# Tuning a helical minibinder against ribosomal protein uL10

The target is uL10, a protein of the large ribosomal subunit, here from the Parcubacteria group. Its binding site is a mostly helical, hydrophobic surface, bordered by strands and dotted with charged side chains.

Target sequence: MLTKAEKQEILTALKEKVARQKAIVFADFKGMKVKDLTKLRREMKKNDCELKVAKKTLIAAVLKEKKISADVKKLEGEIVLGFGYQDEILPFKLMYEFAKGNENLKIRGGVMGLEVVDMVQAIALGQLPAKNELLTRLMVNALQGSLRKFIYALSQIKGQA

The starting binder has 78 residues and meets this site with two helices, chiefly the first.

Starting sequence: SFSDLSPEEQIAMYEQILRLNKLIMIILTREIEEIEEEEAEGGLSEEEEEENAEEKREIRNAMRDIRKENREIRRMMQ

In silico complex, binder last:
């Protein structure tokens, strides 16, 4: 059991990260080996992102204080946070690419500023091109049809229970 | 194919596209804001200011295209 002082230190650190974020990814890491989590943490750090494990109750308290209405307590599994500080898309891409090679990492959703990102959207963001390429494609109107097909494919998979 | 979906499934897919477009609009808005913050700090060359103006114009054009797409989607949802 954490002391009140230790819990407050964790909350203070988490509040600082949430305040600086451009995006946060929520992922379930239940069953991941320590070596794989360490590898993911290292890859995130190389890319100006940050990986942080925290209890759902602490995450929920920080999000509520920051007026972010994501309901992390309802997410399945054990939660790891992927913070992006410079790029809104990169944390989703890094987590998605890692999850392709590790069945124990499952994308559950995220946050972009104050906006809640559901699981389907989080996976879709992870499959987008890098931010500079995305901007280029949007400027020449090259993304619309592909994005619709992609969302359709994701909705078909996730809608089947 | 899309036409094989029930009406409820089609509406749900359109809603997901609208929500993703909202996230893309947040990204685009932040890009313009970052350019404007850079300009407010000063110290940019005339060439850099011209490049920023062109980039902002292109971003605003993309935002207009997304808004048009959203209107079409909402029309298709009834």
């Amino acid at each position: 059991m954490l002391t009140k002082a230790e819990k407050q230190e964790i909350l203070t650190a988490l509040k600082e990260k949430v305040a600086r974020q451009k995006a946060i990814v929520f992922a379930d890491f239940k069953g991941m080996k320590v070596k794989d989590l360490t590898k993911l943490r290292r890859e995130m750090k190389k890319n100006d992102c940050e990986l942080k494990v925290a209890k759902k109750t602490l995450i929920a308290a920080v999000l509520k204080e920051k007026k972010i209405s994501a309901d992390v307590k309802k997410l399945e599994g054990e939660i790891v946070l992927g913070f992006g500080y410079q790029d809104e898309i990169l944390p989703f891409k890094l987590m998605y690419e890692f999850a392709k090679g590790n069945e124990n990492l499952k994308i559950r959703g995220g946050v972009m500023g104050l906006e809640v990102v559901d699981m389907v959207q989080a996976i879709a963001l992870g499959q987008l091109p890098a931010k500079n390429e995305l901007l280029t494609r949007l400027m020449v109107n090259a993304l619309q049809g592909s994005l619709r097909k992609f969302i359709y494919a994701l909705s078909q998979i996730k809608g089947q229970a | 194919s899309f036409s094989d979906l029930s009406p409820e499934e089609q509406i749900a897919m359109y809603e997901q596209i609208l929500r993703l477009n909202k996230l893309i609009m947040i990204i685009l808005t932040r890009e313009i804001e970052e350019i404007e913050e850079e300009e407010a700090e000063g110290g940019l060359s005339e060439e850099e200011e011209e490049e920023n103006a062109e980039e902002k114009r292109e971003i605003r054009n993309a935002m207009r295209d997304i808004r048009k797409e959203n209107r079409e989607i909402r029309r298709m949802m009834q």

Every structure and outcome here is a computer prediction, not a measurement. Each mutant is built from and compared with the parent sequence, meaning the best design so far. Residues belong to the binder unless marked as the target's.

## 1. What does K22E+E72L do?

It is predicted to be severely damaging. Binder K22 forms a salt bridge with target E115, and glutamate turns that pairing into like charges as the pose shifts. Repulsion is the likely cause, since position 72 has no lasting target contact before or after.

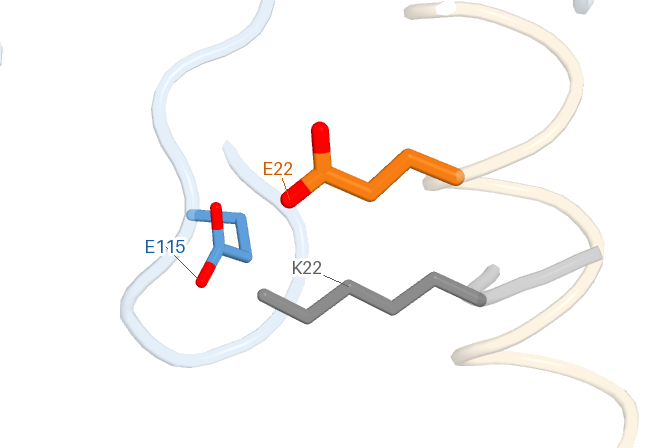
K22E, with the old side chain in gray, the new one in orange and target E115 in blue. These views use one predicted model apiece and draw its polar contacts as dashes; the text counts only contacts that most of the models share.

## 2. How does F2W+L20W+E55R fare?

Predicted affinity decreases sharply. L20 rests against target L125, L147 and I151; tryptophan leaves L147 and reaches target A124, L128 and L154, though its bulk may fit poorly. Meanwhile, positions 2, 5 and 13 all lose target Y152, and R55 finds no partner.

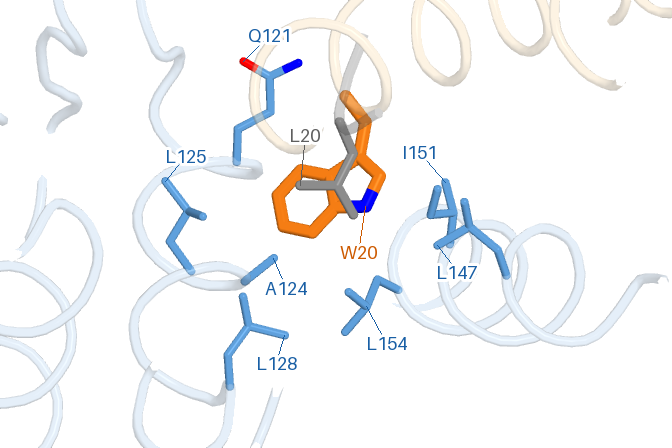
L20W among target A124, L125, L128, L147, I151 and L154.

## 3. What happens with R19L+R30Q?

The modelled interface deteriorates badly, and the binder can no longer be placed reliably. In the parent sequence, R19 pairs with target D118 and R30 with target E88. Neutral replacements cannot make those salt bridges, which may explain the loss.

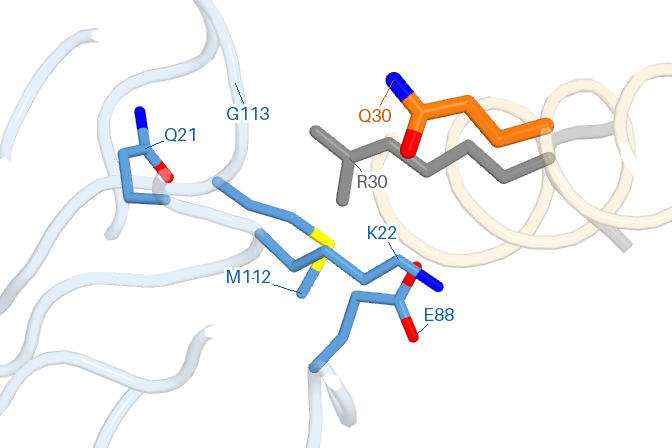
R30Q, overlaid on the parent's pose, near target K22 and E88.

## 4. Where does L23W+I24A+E31D lead?

It is predicted to destabilize the complex greatly, leaving no trustworthy pose. Tryptophan may crowd the patch around target M112 and V117, alanine may fall short of target L147, and aspartate may miss target K131. Their effects cannot be separated.

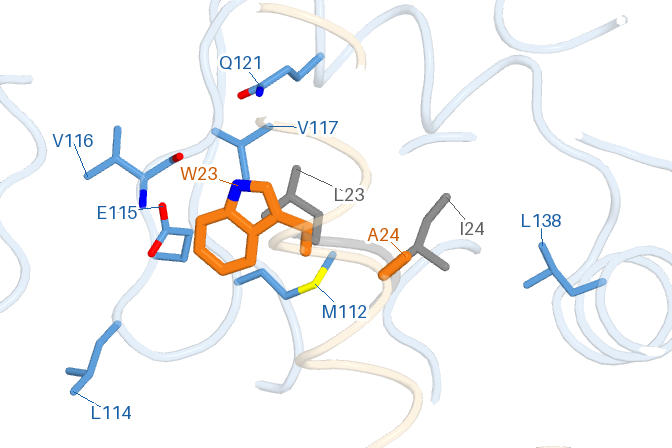
L23W and I24A, overlaid on the parent's pose, with target M112, V117, Q121 and L138.

## 5. What about L20H+E69R?

Predicted affinity decreases steeply, and the binding mode becomes uncertain. Histidine brings a polar ring to the hydrophobic surroundings of L20. Arginine replaces the salt-bridge partner of target R148 with a like charge, so either substitution could be responsible.

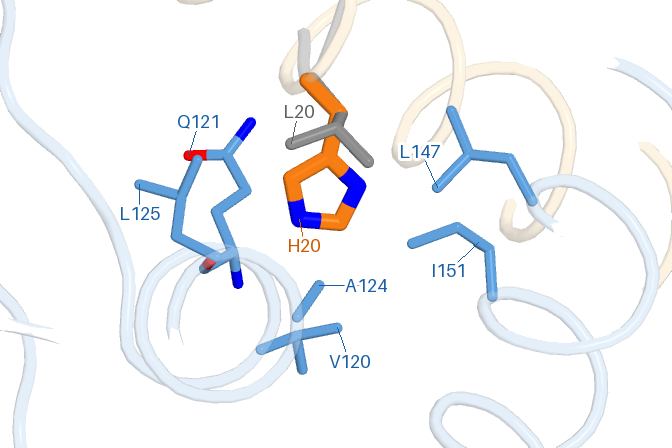
L20H, overlaid on the parent's pose, near target L125, L147 and I151.

## 6. How does L20A+E69D compare?

This pair is also predicted to be highly damaging, with no convincing placement. Alanine probably gives up much of leucine's packing, while aspartate keeps its charge but has less reach toward target R148.

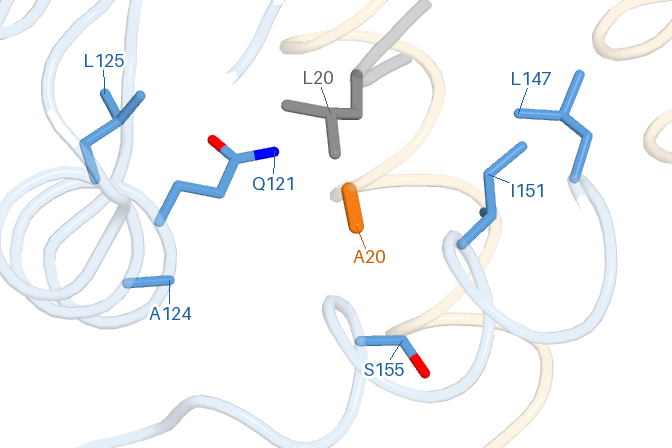
L20A with target L125, L147 and I151.

## 7. What comes of M13H+E69Y?

The modelled interface improves. M13 lies against target I151 and Y152; histidine keeps the latter and hydrogen-bonds to target S155 and Q156. Y69 trades a salt bridge for packing against target R148 and I151, whose aliphatic surfaces plausibly suit a ring. The pose also shifts, bringing L20 onto target L154 and S155. Both substitutions enter the parent sequence.

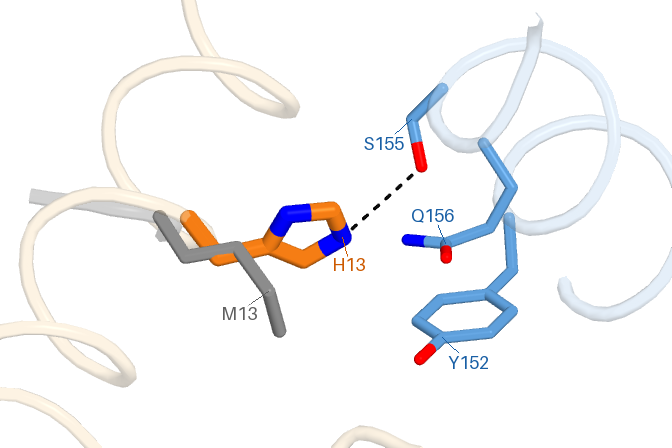
M13H, with the old binder overlaid on the new pose, beside target Y152, S155 and Q156.

## 8. What does L23F+I59L change?

It is predicted to be advantageous. In the shifted pose, L23 touches target Q121 and L125, while the broader phenylalanine also spans target M112, E115 and V117. Position 59 stays against target M139. Wider coverage may help, but neither substitution is tested alone, and both carry forward.

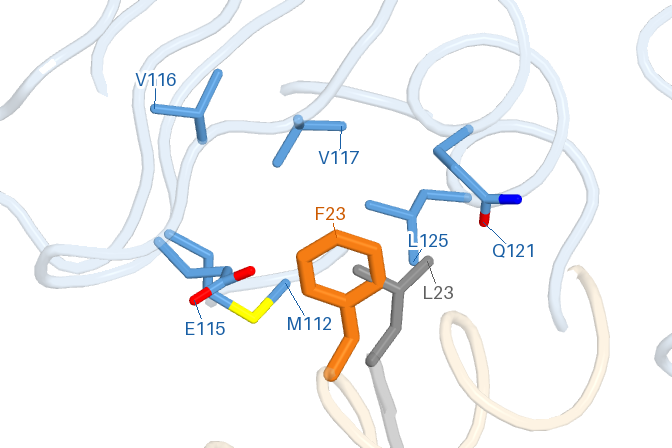
L23F with target M112, E115, V117, Q121 and L125.

## 9. How does K22R+F23I+R30A turn out?

It is predicted to be tolerated, and the parent sequence stays. R22 keeps the salt bridge to target E115 and adds hydrogen bonds to the target's Q121 and V116 backbone. These may offset the narrower reach of I23 and the lost bridge from R30 to target E88.

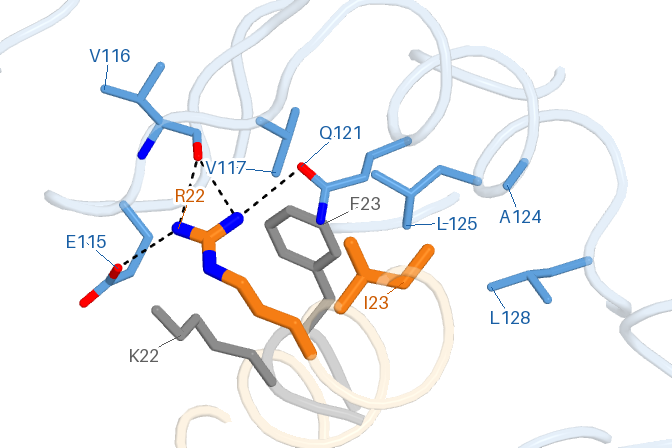
F23I and K22R near target E115, V116, Q121 and L125.

## 10. What follows from F23M+R30H+Y69F?

Predicted affinity holds roughly level, so nothing is kept. M23 still touches target M112 and L125, and H30 hydrogen-bonds to target E88. F69 retains target R148 and I151 and adds Y152, suggesting that the hydroxyl of Y69 is dispensable.

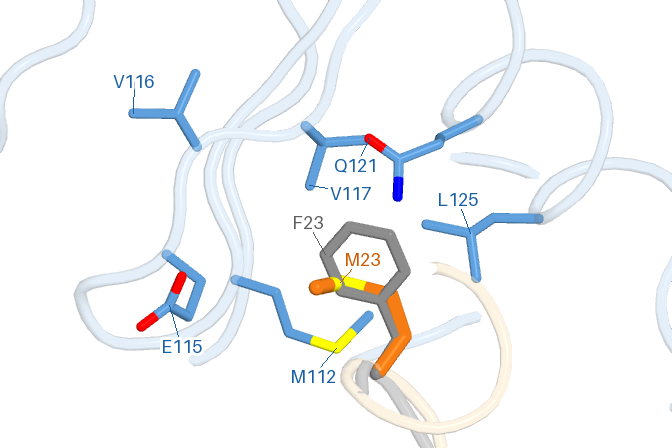
F23M with target M112, V117 and L125.

## 11. What if H13M+F23L restores two starting residues?

The modelled interface is about as good, and the parent sequence stands. M13 exchanges contacts with target Y152 and S155 for Q156, while L23 reaches the same target residues as phenylalanine. The earlier gains may therefore owe something to Y69 and L59.

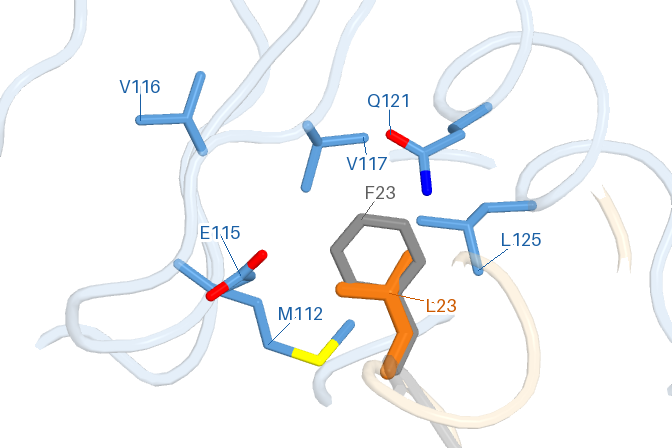
F23L with target M112, E115, V117, Q121 and L125.

## 12. What is the effect of I26Y+L28V+Y69E?

It is predicted to destabilize the complex. E69 regains its salt bridge with target R148 but loses target I151. The shorter V28 only grazes target L138, and Y26 leaves target E115 for G113. Lost packing seems to outweigh the restored charge pair.

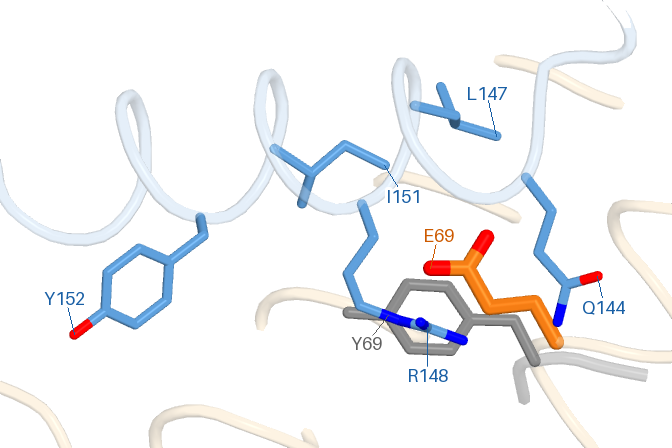
Y69E near target R148 and I151.

## 13. Does F23I+Y69W make a difference?

Predicted affinity hardly moves, and neither substitution is adopted. I23 covers less of the target, keeping its Q121 and L125. W69 lies against target R148 and I151 as tyrosine does, so various aromatic rings appear to serve here.

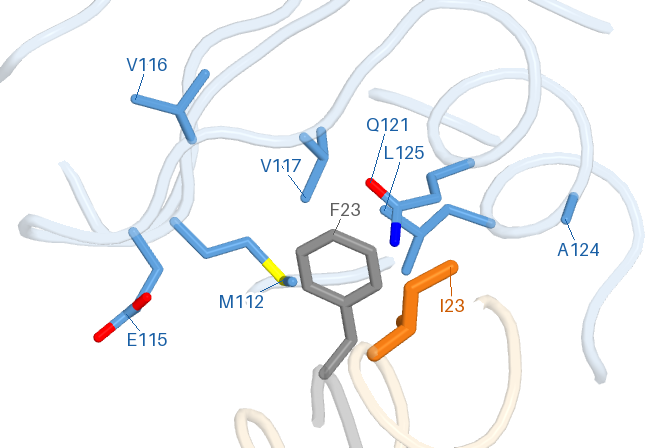
F23I with target M112, Q121 and L125.

## 14. How does R19Y+L20M+Y69Q perform?

The modelled interface deteriorates. Y19 gains hydrogen bonds to the target backbone at V116 and D118, but M20 leaves target L154 and S155 for A124 and L125, and Q69 loses target R148. Those losses may count for more than the new bonds.

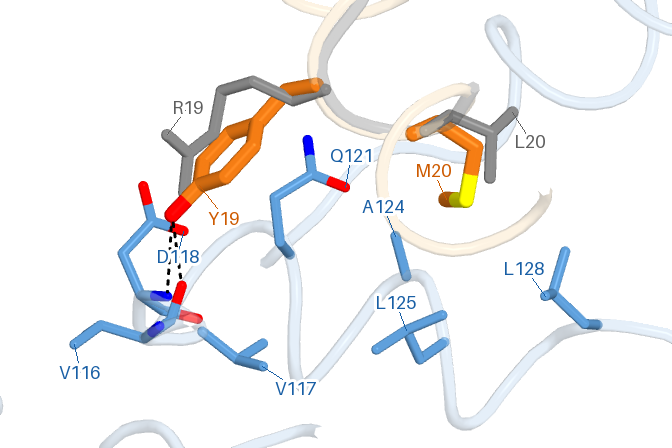
R19Y and L20M with target V116, D118, Q121, L125 and L128.

## 15. What does S1T+E34D+E58I bring?

The trio is predicted to be tolerated, leaving the parent sequence in place. T1 has no steady partner, and D34 preserves the salt bridge to target K22. I58 adds target L143 to its contact with M139, a gain perhaps cancelled by losses elsewhere.

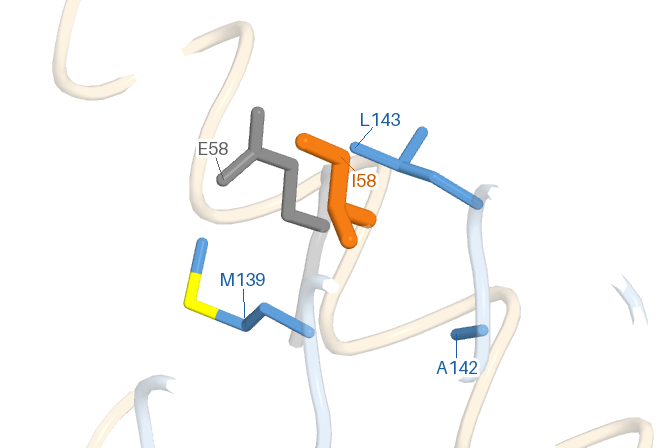
I58 replacing glutamate in E58I, beside target M139, A142 and L143.

## 16. And F2Y+F23L+N61W?

Predicted affinity decreases. Y2 still touches target Y152 but lacks the backbone hydrogen bond of F2. L23 withdraws from target M112, E115 and V117, while W61 reaches target L143. Since mutant 11 tolerates F23L, the other substitutions or the combination are likelier causes.

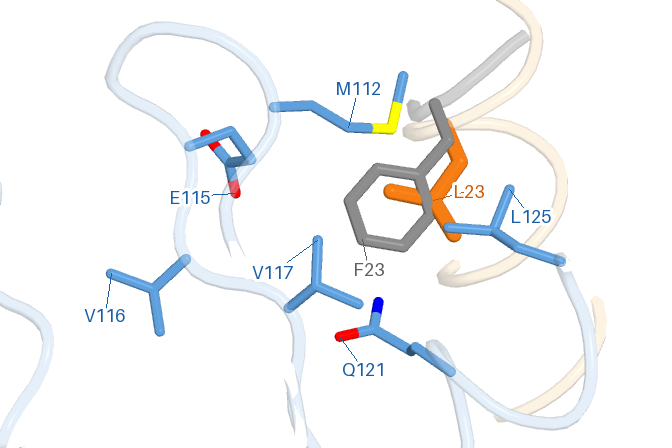
F23L near target M112, V117, Q121 and L125.

## 17. What results from R30N+E31R+D65A?

It is predicted to stabilize the complex, and all three substitutions are kept. N30 holds target E88 by a hydrogen bond in place of a salt bridge. R31 stays on target L135 but loses glutamate's bridge to target K131, and A65 only brushes target L147. Elsewhere, I27 gains target K131 and L28 gains target L135. Removing aspartate's charge from beside a target leucine may help, but the contacts do not clearly explain the gain.

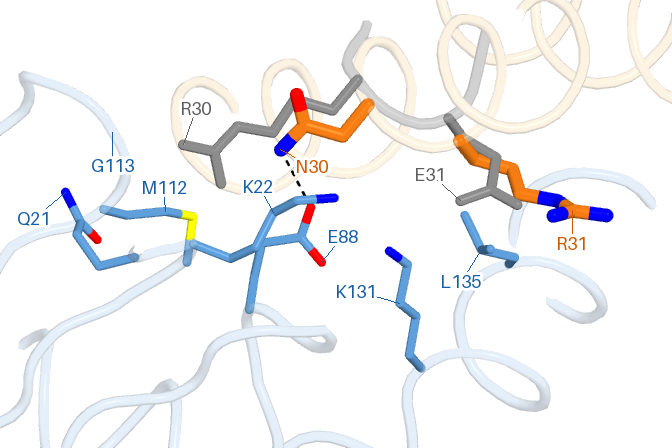
R30N and E31R with target K22, E88, K131 and L135.

## What this target wants from a binder

The best design is mutant 17, which carries M13H+L23F+R30N+E31R+I59L+D65A+E69Y relative to the start. Its predicted interface is confident and far better than the original.

Final sequence: SFSDLSPEEQIAHYEQILRLNKFIMIILTNRIEEIEEEEAEGGLSEEEEEENAEEKRELRNAMRAIRKYNREIRRMMQ

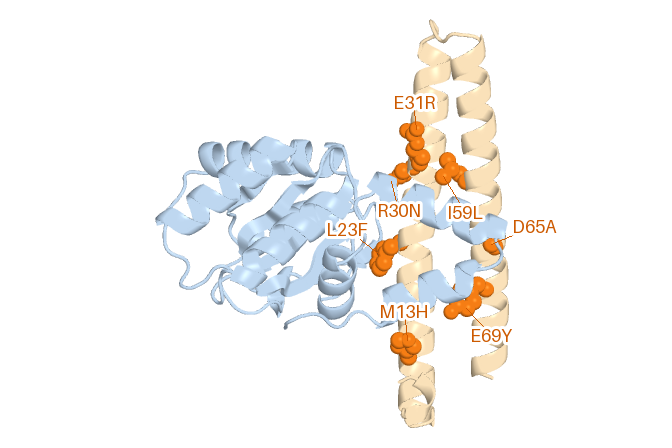
The final complex, with the target in pale blue, the binder in pale orange and substituted side chains as orange spheres.

The predictions favor a hydrophobic face on the first helix, formed by positions 20, 23, 24, 26, 27 and 28. Leucine looks safest at 20, as every mutant replacing it fares worse. Position 23 accepts phenylalanine, leucine, isoleucine or methionine near target L125. On the second helix, the models favor an aromatic residue at 69 against target R148 and I151, with L59 on target M139.

At the edges, they favor a positive charge at binder position 22 facing target E115, along with keeping F2 and R19. H13 offers a hydrogen bond to target S155 but appears replaceable, and position 30 needs no charge.

The predictions argue against an acid at binder position 22, a non-aromatic residue at 69, tryptophan at 20 or 23, and smaller side chains at 24 or 28. Because every mutant combines substitutions, each of these preferences remains an inference.